Designing a minibinder against 7,8-dihydroneopterin aldolase

A histidine on a loop was the most distinctive residue of this site on 7,8-dihydroneopterin aldolase, an enzyme of folate biosynthesis. The binder facing it was an 80-residue miniprotein. All structures and binding effects described here came from computer prediction, not from laboratory measurement.

Target sequence: MQADRITLKNLVFYAYHGVFAAEKELGQRFEVDVDMYGDFQASARADDIDMTVNYADVYALVKEIVEEREFDLIEALAAAISDEVLAIHPVSRVTVRVRKPHAPLGGLADYVECEISRGAPAGGQSGSRSGDGVDESEAEF

Starting binder: SKILMELRVKRNGEILTVVMTDDGGTEEIDVEDDESRKELWAIIMAMEEAAESDPNLEAEVKRDPDDPNIVIIRLIDKNQ

Predicted complex (target, then binder):
Amino acid sequence: MQADRITLKNLVFYAYHGVFAAEKELGQRFEVDVDMYGDFQASARADDIDMTVNYADVYALVKEIVEEREFDLIEALAAAISDEVLAIHPVSRVTVRVRKPHAPLGGLADYVECEISRGAPAGGQSGSRSGDGVDESEAEF
Amino acid sequence: SKILMELRVKRNGEILTVVMTDDGGTEEIDVEDDESRKELWAIIMAMEEAAESDPNLEAEVKRDPDDPNIVIIRLIDKNQ
Repeated sequence: MQADRITLKNLVFYAYHGVFAAEKELGQRFEVDVDMYGDFQASARADDIDMTVNYADVYALVKEIVEEREFDLIEALAAAISDEVLAIHPVSRVTVRVRKPHAPLGGLADYVECEISRGAPAGGQSGSRSGDGVDESEAEF
Repeated sequence: SKILMELRVKRNGEILTVVMTDDGGTEEIDVEDDESRKELWAIIMAMEEAAESDPNLEAEVKRDPDDPNIVIIRLIDKNQ
């Protein structure tokens, strides 16, 4: 089973994440993708923004996390984005990719990237009724 | 103590102006594209690795007290 997807692709920020003192003082470019999976059938039929993920609001959330918070590790940044998108927005799964195109490696690479995926397993599950009422996500039932 | 290399980096948005000083003199570099940013980071990382590998060396990162838009990065020989 295939979920629909809305993507914010290659959001560009300048931020100060990293373990090196020079990264914390000088900053660098960060690139972010946010893939948001869900069932958008009802919102597509109704043409109603109140029934879907508002990607402008997701962008504002991502911007706040990237520009206003500090992390040492890109996986911590990616996890914060994925966790908050899932907590606040009506999506079943999110995949976040965070890139440092100028990462200090001591060698050449196009970028360093962390990809994190959270939420319902790919391929979906039958029983789409949500009868459990578990609000904090029981990491698992 | 002796400064072996100093970078004075002024940031204006995503544009950096770097003044590099070592025994060979002083050079100014505009860092405006991906290639020059990677080169700057390679220099900074080499300074950090040198300081980590040699107990006589120290890497220092600080803001210029007279201009908070300038970050100063130094490799220092503590025995000079």

That histidine, target H102, was surrounded by D34, R37, K38 and W41 of the binder's first helix. The helix continued along the same target loop, with binder M45 against P104 and G106. On the other side of the site, the binder's strands presented V9, V61, R63 and V71 to a short target helix containing A21, E25 and L26, while binder R11 reached target Y14 and Y16.

Each variant made one edit to the binder and was compared with the incumbent, meaning the best design up to that point.

Variant 1. A42S added a hydroxyl to a helix alanine that had no consistent contact with the target. The variant ranked level with the starting design and was not kept. The serine only grazed target G106, G107 and L108, and binder R37 stopped packing against target Y14. Such light contact presumably added little.

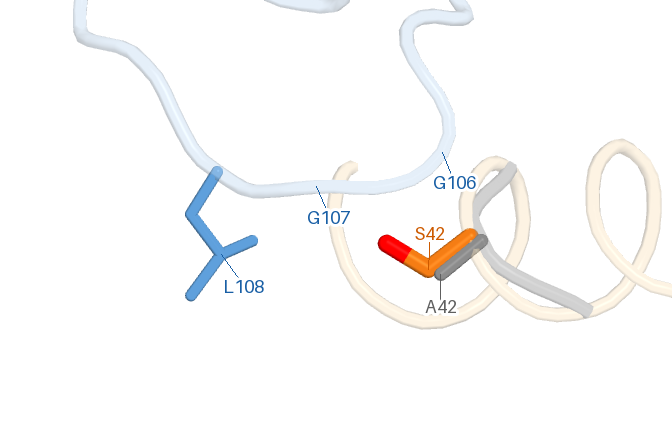
A42S beside target G106, G107 and L108, with the old side chain in gray, the new one in orange and target residues in blue. These views use one predicted model apiece and draw its polar contacts as dashes; the text follows the consensus of the predictions, so the two can differ.

Variant 2. I44K put a charge in place of a helix isoleucine that lightly brushed target A22 and L26. The modelled interaction got much weaker, and the edit was dropped. No reliable pose emerged, so there were no new contacts to read. One possibility was that lysine brought a charge into a sheltered, nonpolar spot, where giving up its surrounding water would be costly.

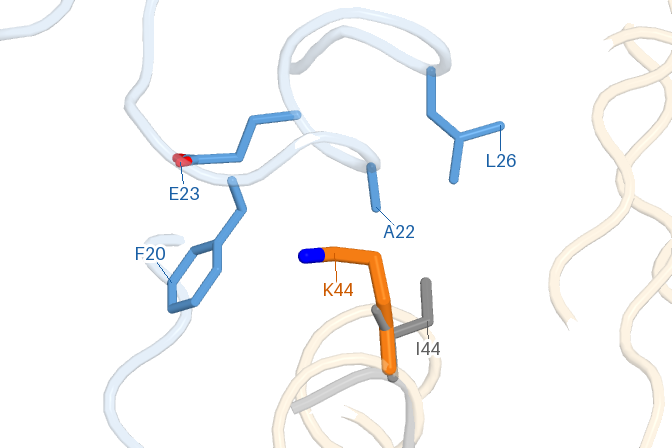
I44K laid onto the earlier design's pose, with target F20, A22, E23 and L26.

Variant 3. V71Y replaced a valine on the fifth strand that rested against target E25 and L26. It scored far below the incumbent and was discarded. The binder could no longer be placed with confidence. Valine already reached the target helix, so the much larger tyrosine probably had no room.

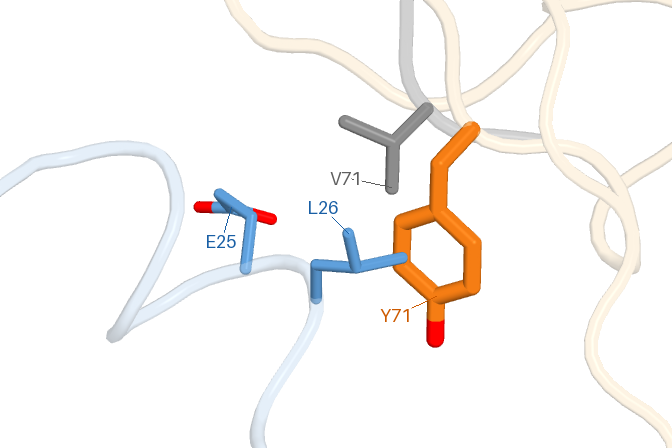
V71Y with target E25 and L26.

Variant 4. G13L gave a side chain to a loop glycine that just skimmed target Y14. The ranking hardly moved, and glycine stayed. Leucine found no lasting partner. Elsewhere, binder W41 gained packing against target L26, while binder D34 lost its packing with target H102 and binder R37 lost both its hydrogen bond and its packing with target Y14. These shifts may have offset one another, or simply mattered little.

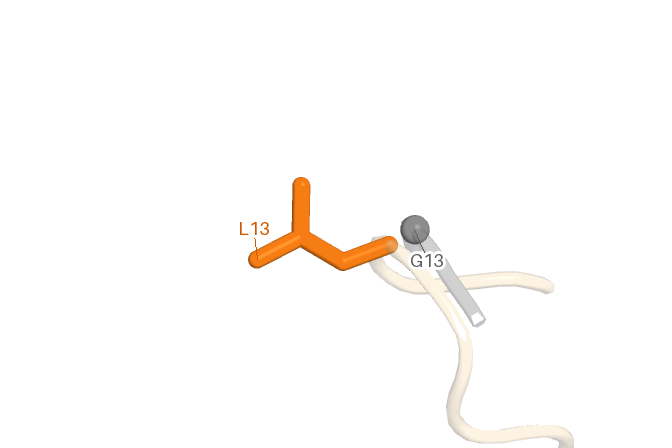
G13L, with no target residue near enough to be drawn.

Variant 5. A46R lengthened a helix alanine that made no regular contact with the target. It outperformed the starting design in silico and became the incumbent. The arginine hydrogen-bonded to the backbone of target G106. Binder W41 also picked up target L26, and binder R63 bonded to the backbone of target E25, although binder R37 lost its packing against target Y14. Glycine leaves its backbone accessible, and a long hydrogen-bond donor likely bridged a gap that alanine could not.

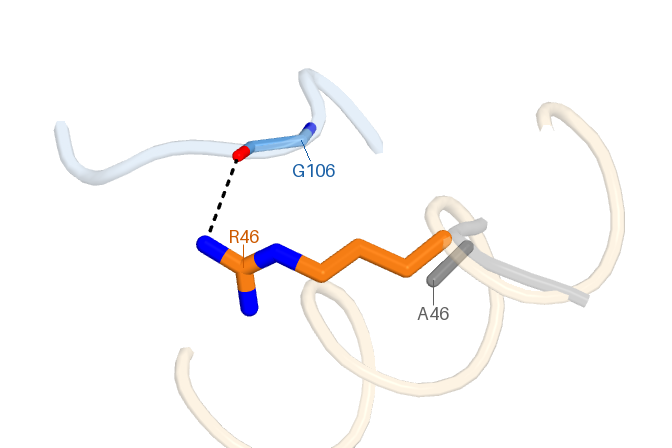
A46R with target G106.

Variant 6. V71A trimmed the strand valine lying against target E25 and L26. This variant ranked lower, so valine was retained. Alanine kept the L26 contact but lost E25, and binder I73 now packed against L26 as well. That extra contact apparently did not make up for the surface that valine's branched side chain had covered.

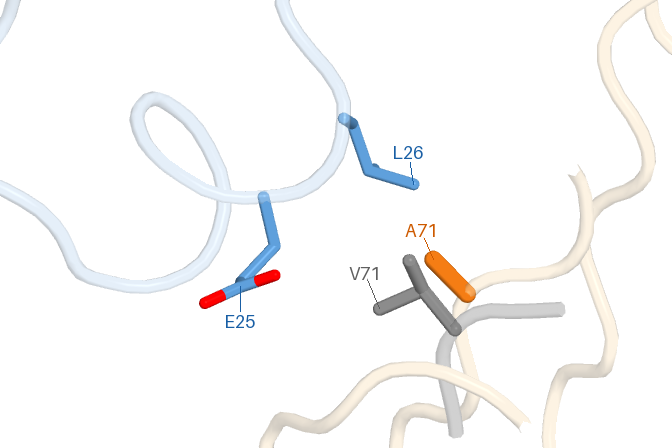
V71A with target E25 and L26.

Variant 7. D34L exchanged the helix aspartate that hydrogen-bonded to target H102 for a nonpolar residue of similar shape. The edit was predicted to destabilize the complex and was not carried forward. The resulting pose was too uncertain to interpret. Leucine's side chain cannot hydrogen-bond, so loss of the polar link to the histidine was a plausible cause.

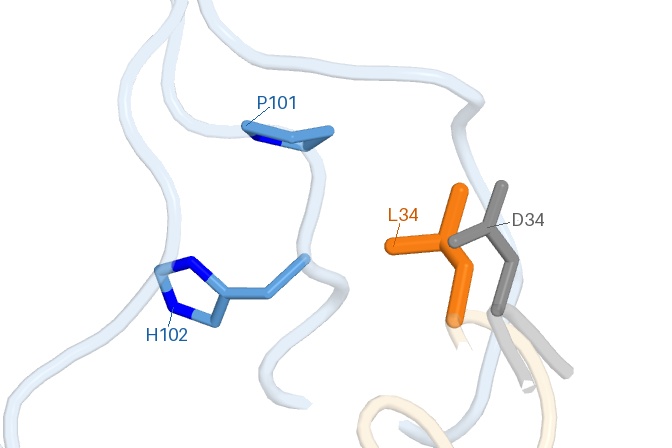
D34L with target P101 and H102.

Variant 8. V71Y came up again, now in the binder carrying R46, where the valine still sat against target E25 and L26. It underperformed the incumbent in silico by a wide margin and was rejected. Once more there was no dependable pose. Taken with V71A, this suggested a closely sized space that alanine underfilled and tyrosine overfilled.

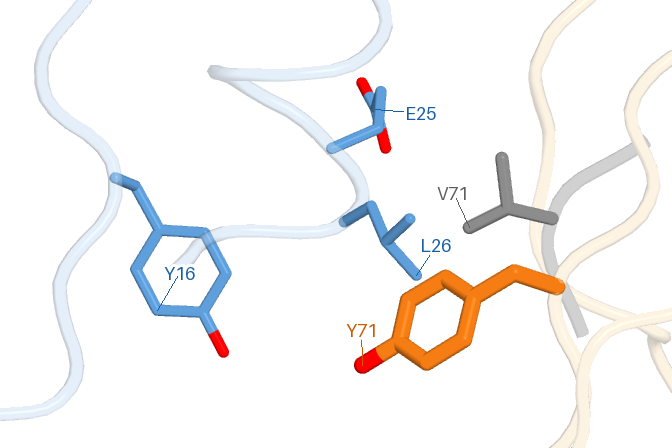
V71Y with target Y16, E25 and L26.

Variant 9. K38W replaced a helix lysine that lay against target H102 and hydrogen-bonded to the backbone of A109. The variant scored below the incumbent and was set aside. Tryptophan settled against target G107 and L108 instead, and binder R37 gained a bond to the backbone of target G27. Meanwhile binder W41 lost target L26, binder M45 lost target F20, and binder R63 lost its bond to the target E25 backbone. The bulky ring seemed to disturb how the whole binder was seated.

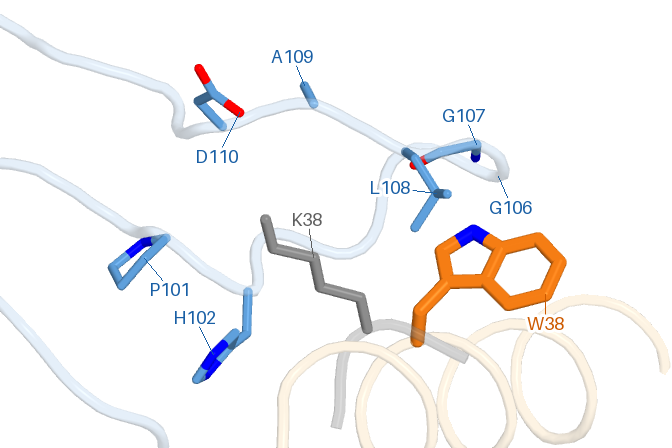
K38W with target P101, H102 and G106 through D110.

Variant 10. W41H altered the helix tryptophan that spanned the site, touching A22, E23 and L26 on the target helix and H102 and P104 on the target loop. The modelled interaction got weaker, and tryptophan remained. The prediction did not settle on a trustworthy arrangement. Histidine's smaller, more polar ring was probably a poor filler for the space between those two surfaces.

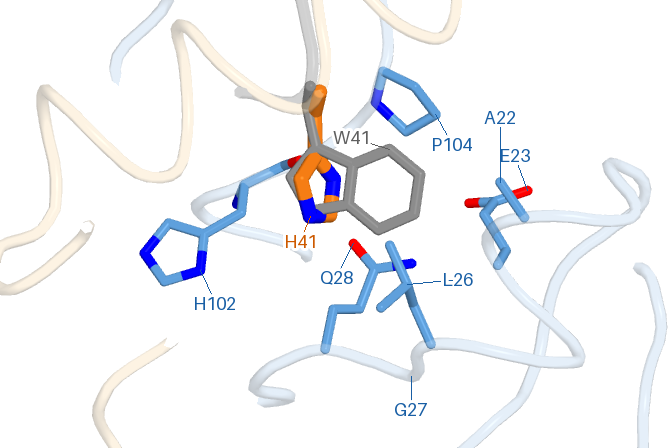
W41H with target residues including A22, E23, L26, H102 and P104.

Variant 11. N79A changed a loop asparagine near the binder's C-terminus that had no persistent target contact. The predicted result was essentially the same, and the incumbent stood. Alanine did not engage the target either, as expected for a position outside the interface.

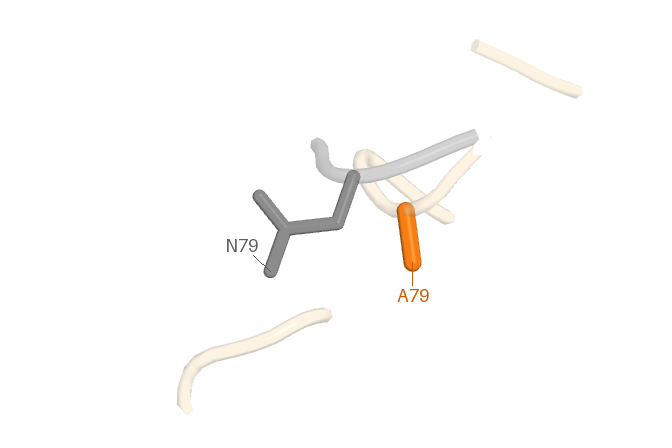
N79A, with no target residue close enough to appear.

Variant 12. M45A shortened a helix methionine that pressed against target F20, P104 and G106. It ranked far higher and took over as the incumbent, with R46 retained. Alanine tucked against target P104 and L105, and binder A42 now met target G106. Binder K38 gave up target H102 and A109 and gained a hydrogen bond to the backbone of P101. Methionine may have been propping the helix away from the loop, so that removing its bulk allowed a closer fit. A side chain can touch the target extensively and still be too large for its place.

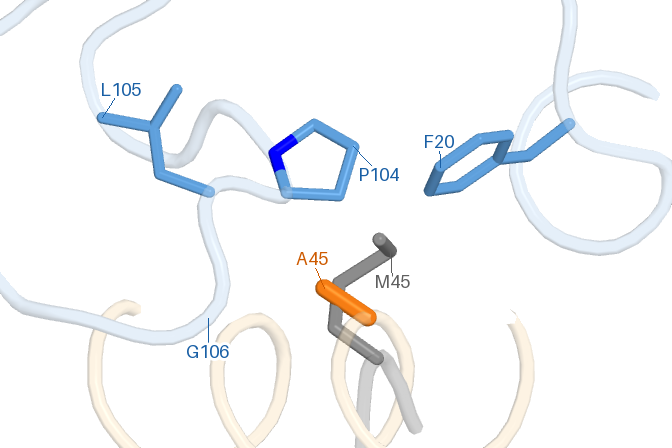
M45A with target F20, P104, L105 and G106.

Variant 13. A45G removed the remaining methyl group, which contacted target P104 and L105. The variant scored on a par with the incumbent, and alanine was kept. Glycine made only glancing contact with target P104 and G106, while binder K38 regained packing against target H102. This supported the idea that smallness mattered more at position 45 than the methyl group's own contacts.

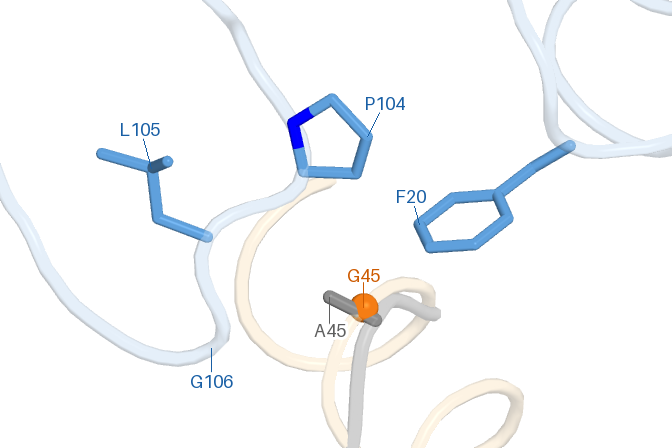
A45G with target F20, P104, L105 and G106.

Variant 14. A42S returned in a different setting, since the alanine now lay against target G106 and G107. The modelled interaction was about as strong as before, and the edit was not adopted. Serine hydrogen-bonded to the backbones of both glycines and still packed against G106. The new bonds may only have repaid the cost of taking water away from the hydroxyl and the loop.

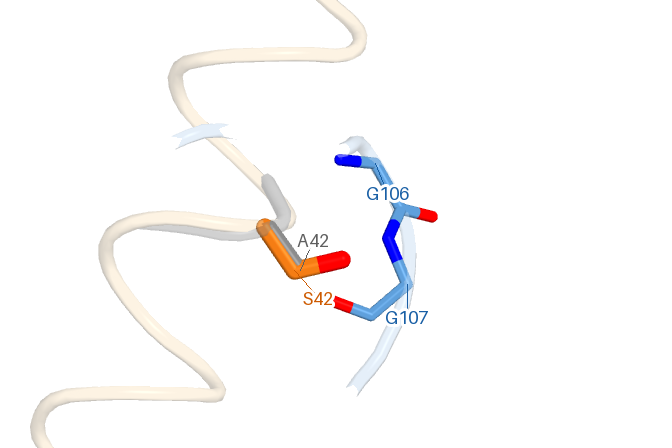
A42S with target G106 and G107.

Variant 15. K38Y replaced the lysine, which by then hydrogen-bonded to the backbones of target P101 and D110 and leaned on D110. The edit was predicted to destabilize the complex severely and was dropped. Tyrosine packed against target G107 and L108 and bonded to their backbones, but binder A42 lost target G106 and G107, and binder A45 lost target L105. As with tryptophan, a large ring at position 38 appeared to win local contacts at the expense of the fit elsewhere.

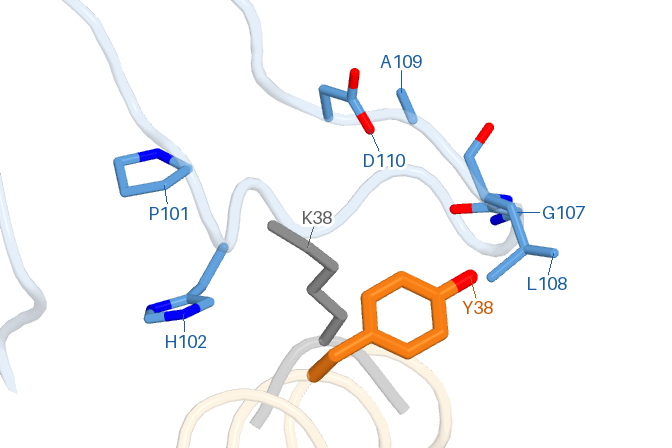
K38Y with target P101, H102 and G107 through D110.

Variant 16. A42H placed a ring where alanine met target G106 and G107. It ranked lower than the incumbent, which stayed in place. Histidine packed against G106 and bonded to its backbone, but no longer touched G107. Since serine had been tolerated, size was the likelier problem, with little space available between helix and loop.

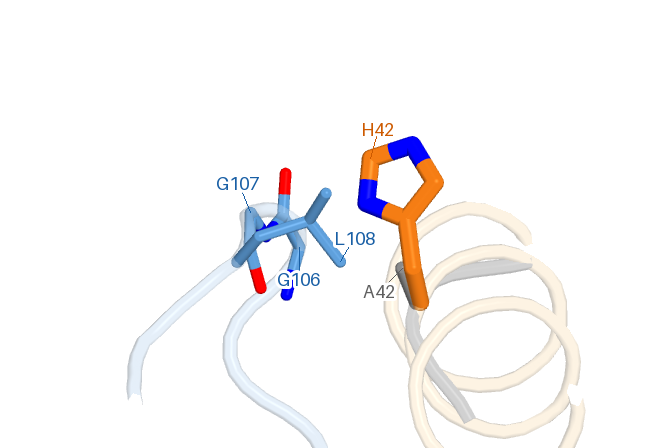
A42H with target G106, G107 and L108.

Variant 17. W41F substituted another aromatic residue for the tryptophan contacting target A22, E23, L26, H102 and P104. The two designs performed about equally in silico, so tryptophan was retained. Phenylalanine held on to L26, H102 and P104, lost A22 and E23, and added Q28. Binder R37 gained a hydrogen bond to target Y14, and binder K38 recovered target H102 and the A109 backbone. Set beside W41H, this suggested that a sizeable hydrophobic ring mattered more than tryptophan specifically, although those edits were made in different incumbents.

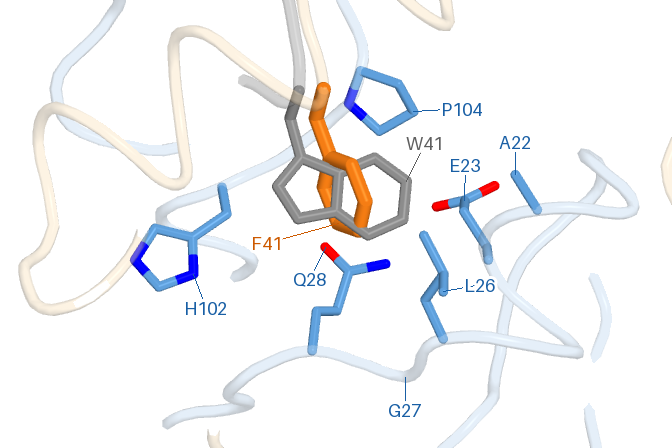
W41F with target residues including A22, E23, L26, Q28, H102 and P104.

Variant 18. R37H swapped out a helix arginine that rested against target H102. The variant scored above the incumbent and replaced it. Histidine packed against the same residue, and nothing else was gained or lost, so the contacts did not explain the improvement. A compact ring might have made that contact with less loss of flexibility than a long arginine, but this was only a conjecture.

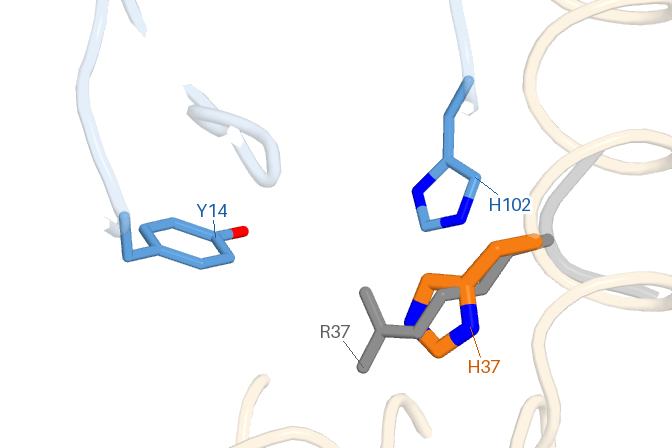
R37H with target Y14 and H102.

Variant 19. R11W changed an arginine on the first strand that lay against target Y14 and hydrogen-bonded to Y16. There was no clear difference in rank, and arginine stayed. Tryptophan packed against target Y16 and L26 and bonded to the L26 backbone. Binder I15 also reached target L26, while binder W41 lost a contact it had been making with target Q28. One set of interactions seemed to have been traded for another of similar worth.

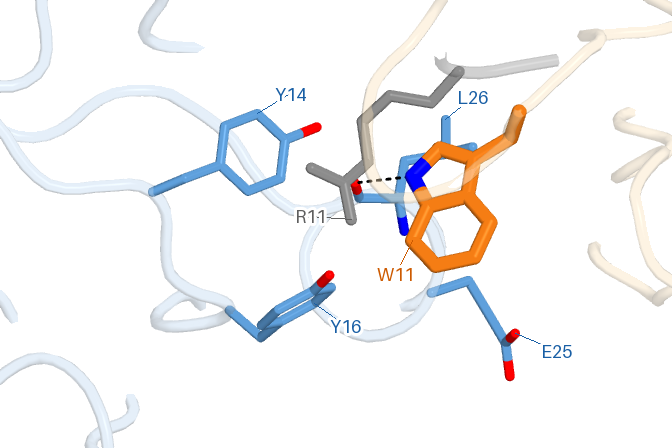
R11W with target Y14, Y16, E25 and L26.

The best design overall was variant 18, which combined A46R, M45A and R37H. It ranked far above the starting binder, and its interface was predicted with confidence.

Final binder: SKILMELRVKRNGEILTVVMTDDGGTEEIDVEDDESHKELWAIIARMEEAAESDPNLEAEVKRDPDDPNIVIIRLIDKNQ

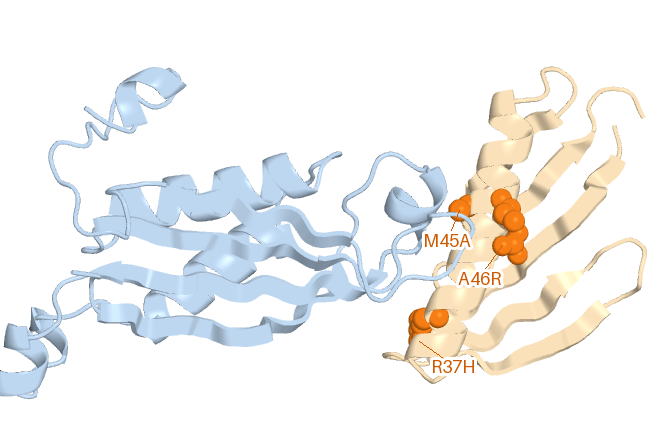
The whole final complex, with the target in pale blue, the binder in pale orange and the side chains that differ from the start as orange spheres.

Against this target, the predictions favored a binder helix lying close along the loop from P101 to D110. That called for small side chains at binder positions 42 and 45: alanine or serine at 42, and alanine or glycine at 45. Next to them, a long hydrogen-bond donor, arginine at 46, reached the backbone of target G106. A large hydrophobic ring at binder position 41, either tryptophan or phenylalanine, linked target L26 with H102 and P104. Around target H102, the preferred binder residues were a hydrogen-bonding aspartate at 34, a histidine at 37, and a slender, flexible lysine at 38 that could bond to the loop backbone.

On the strand side, the predictions favored a medium-sized nonpolar residue, valine, at binder position 71 against target E25 and L26. Binder V9 and V61 and the salt bridge from R63 to target E25 completed that patch, though no edit tested them. Position 11 accepted arginine or tryptophan, and the edits at loop positions 13 and 79 made little difference.

The binder choices that the predictions disfavored were aromatic bulk at 38, 42 or 71, methionine at 45, alanine at 71, histidine at 41, leucine at 34 and lysine at 44. Extra hydrogen bonds did not by themselves make a design rank higher, and the largest predicted gain came from making one side chain smaller.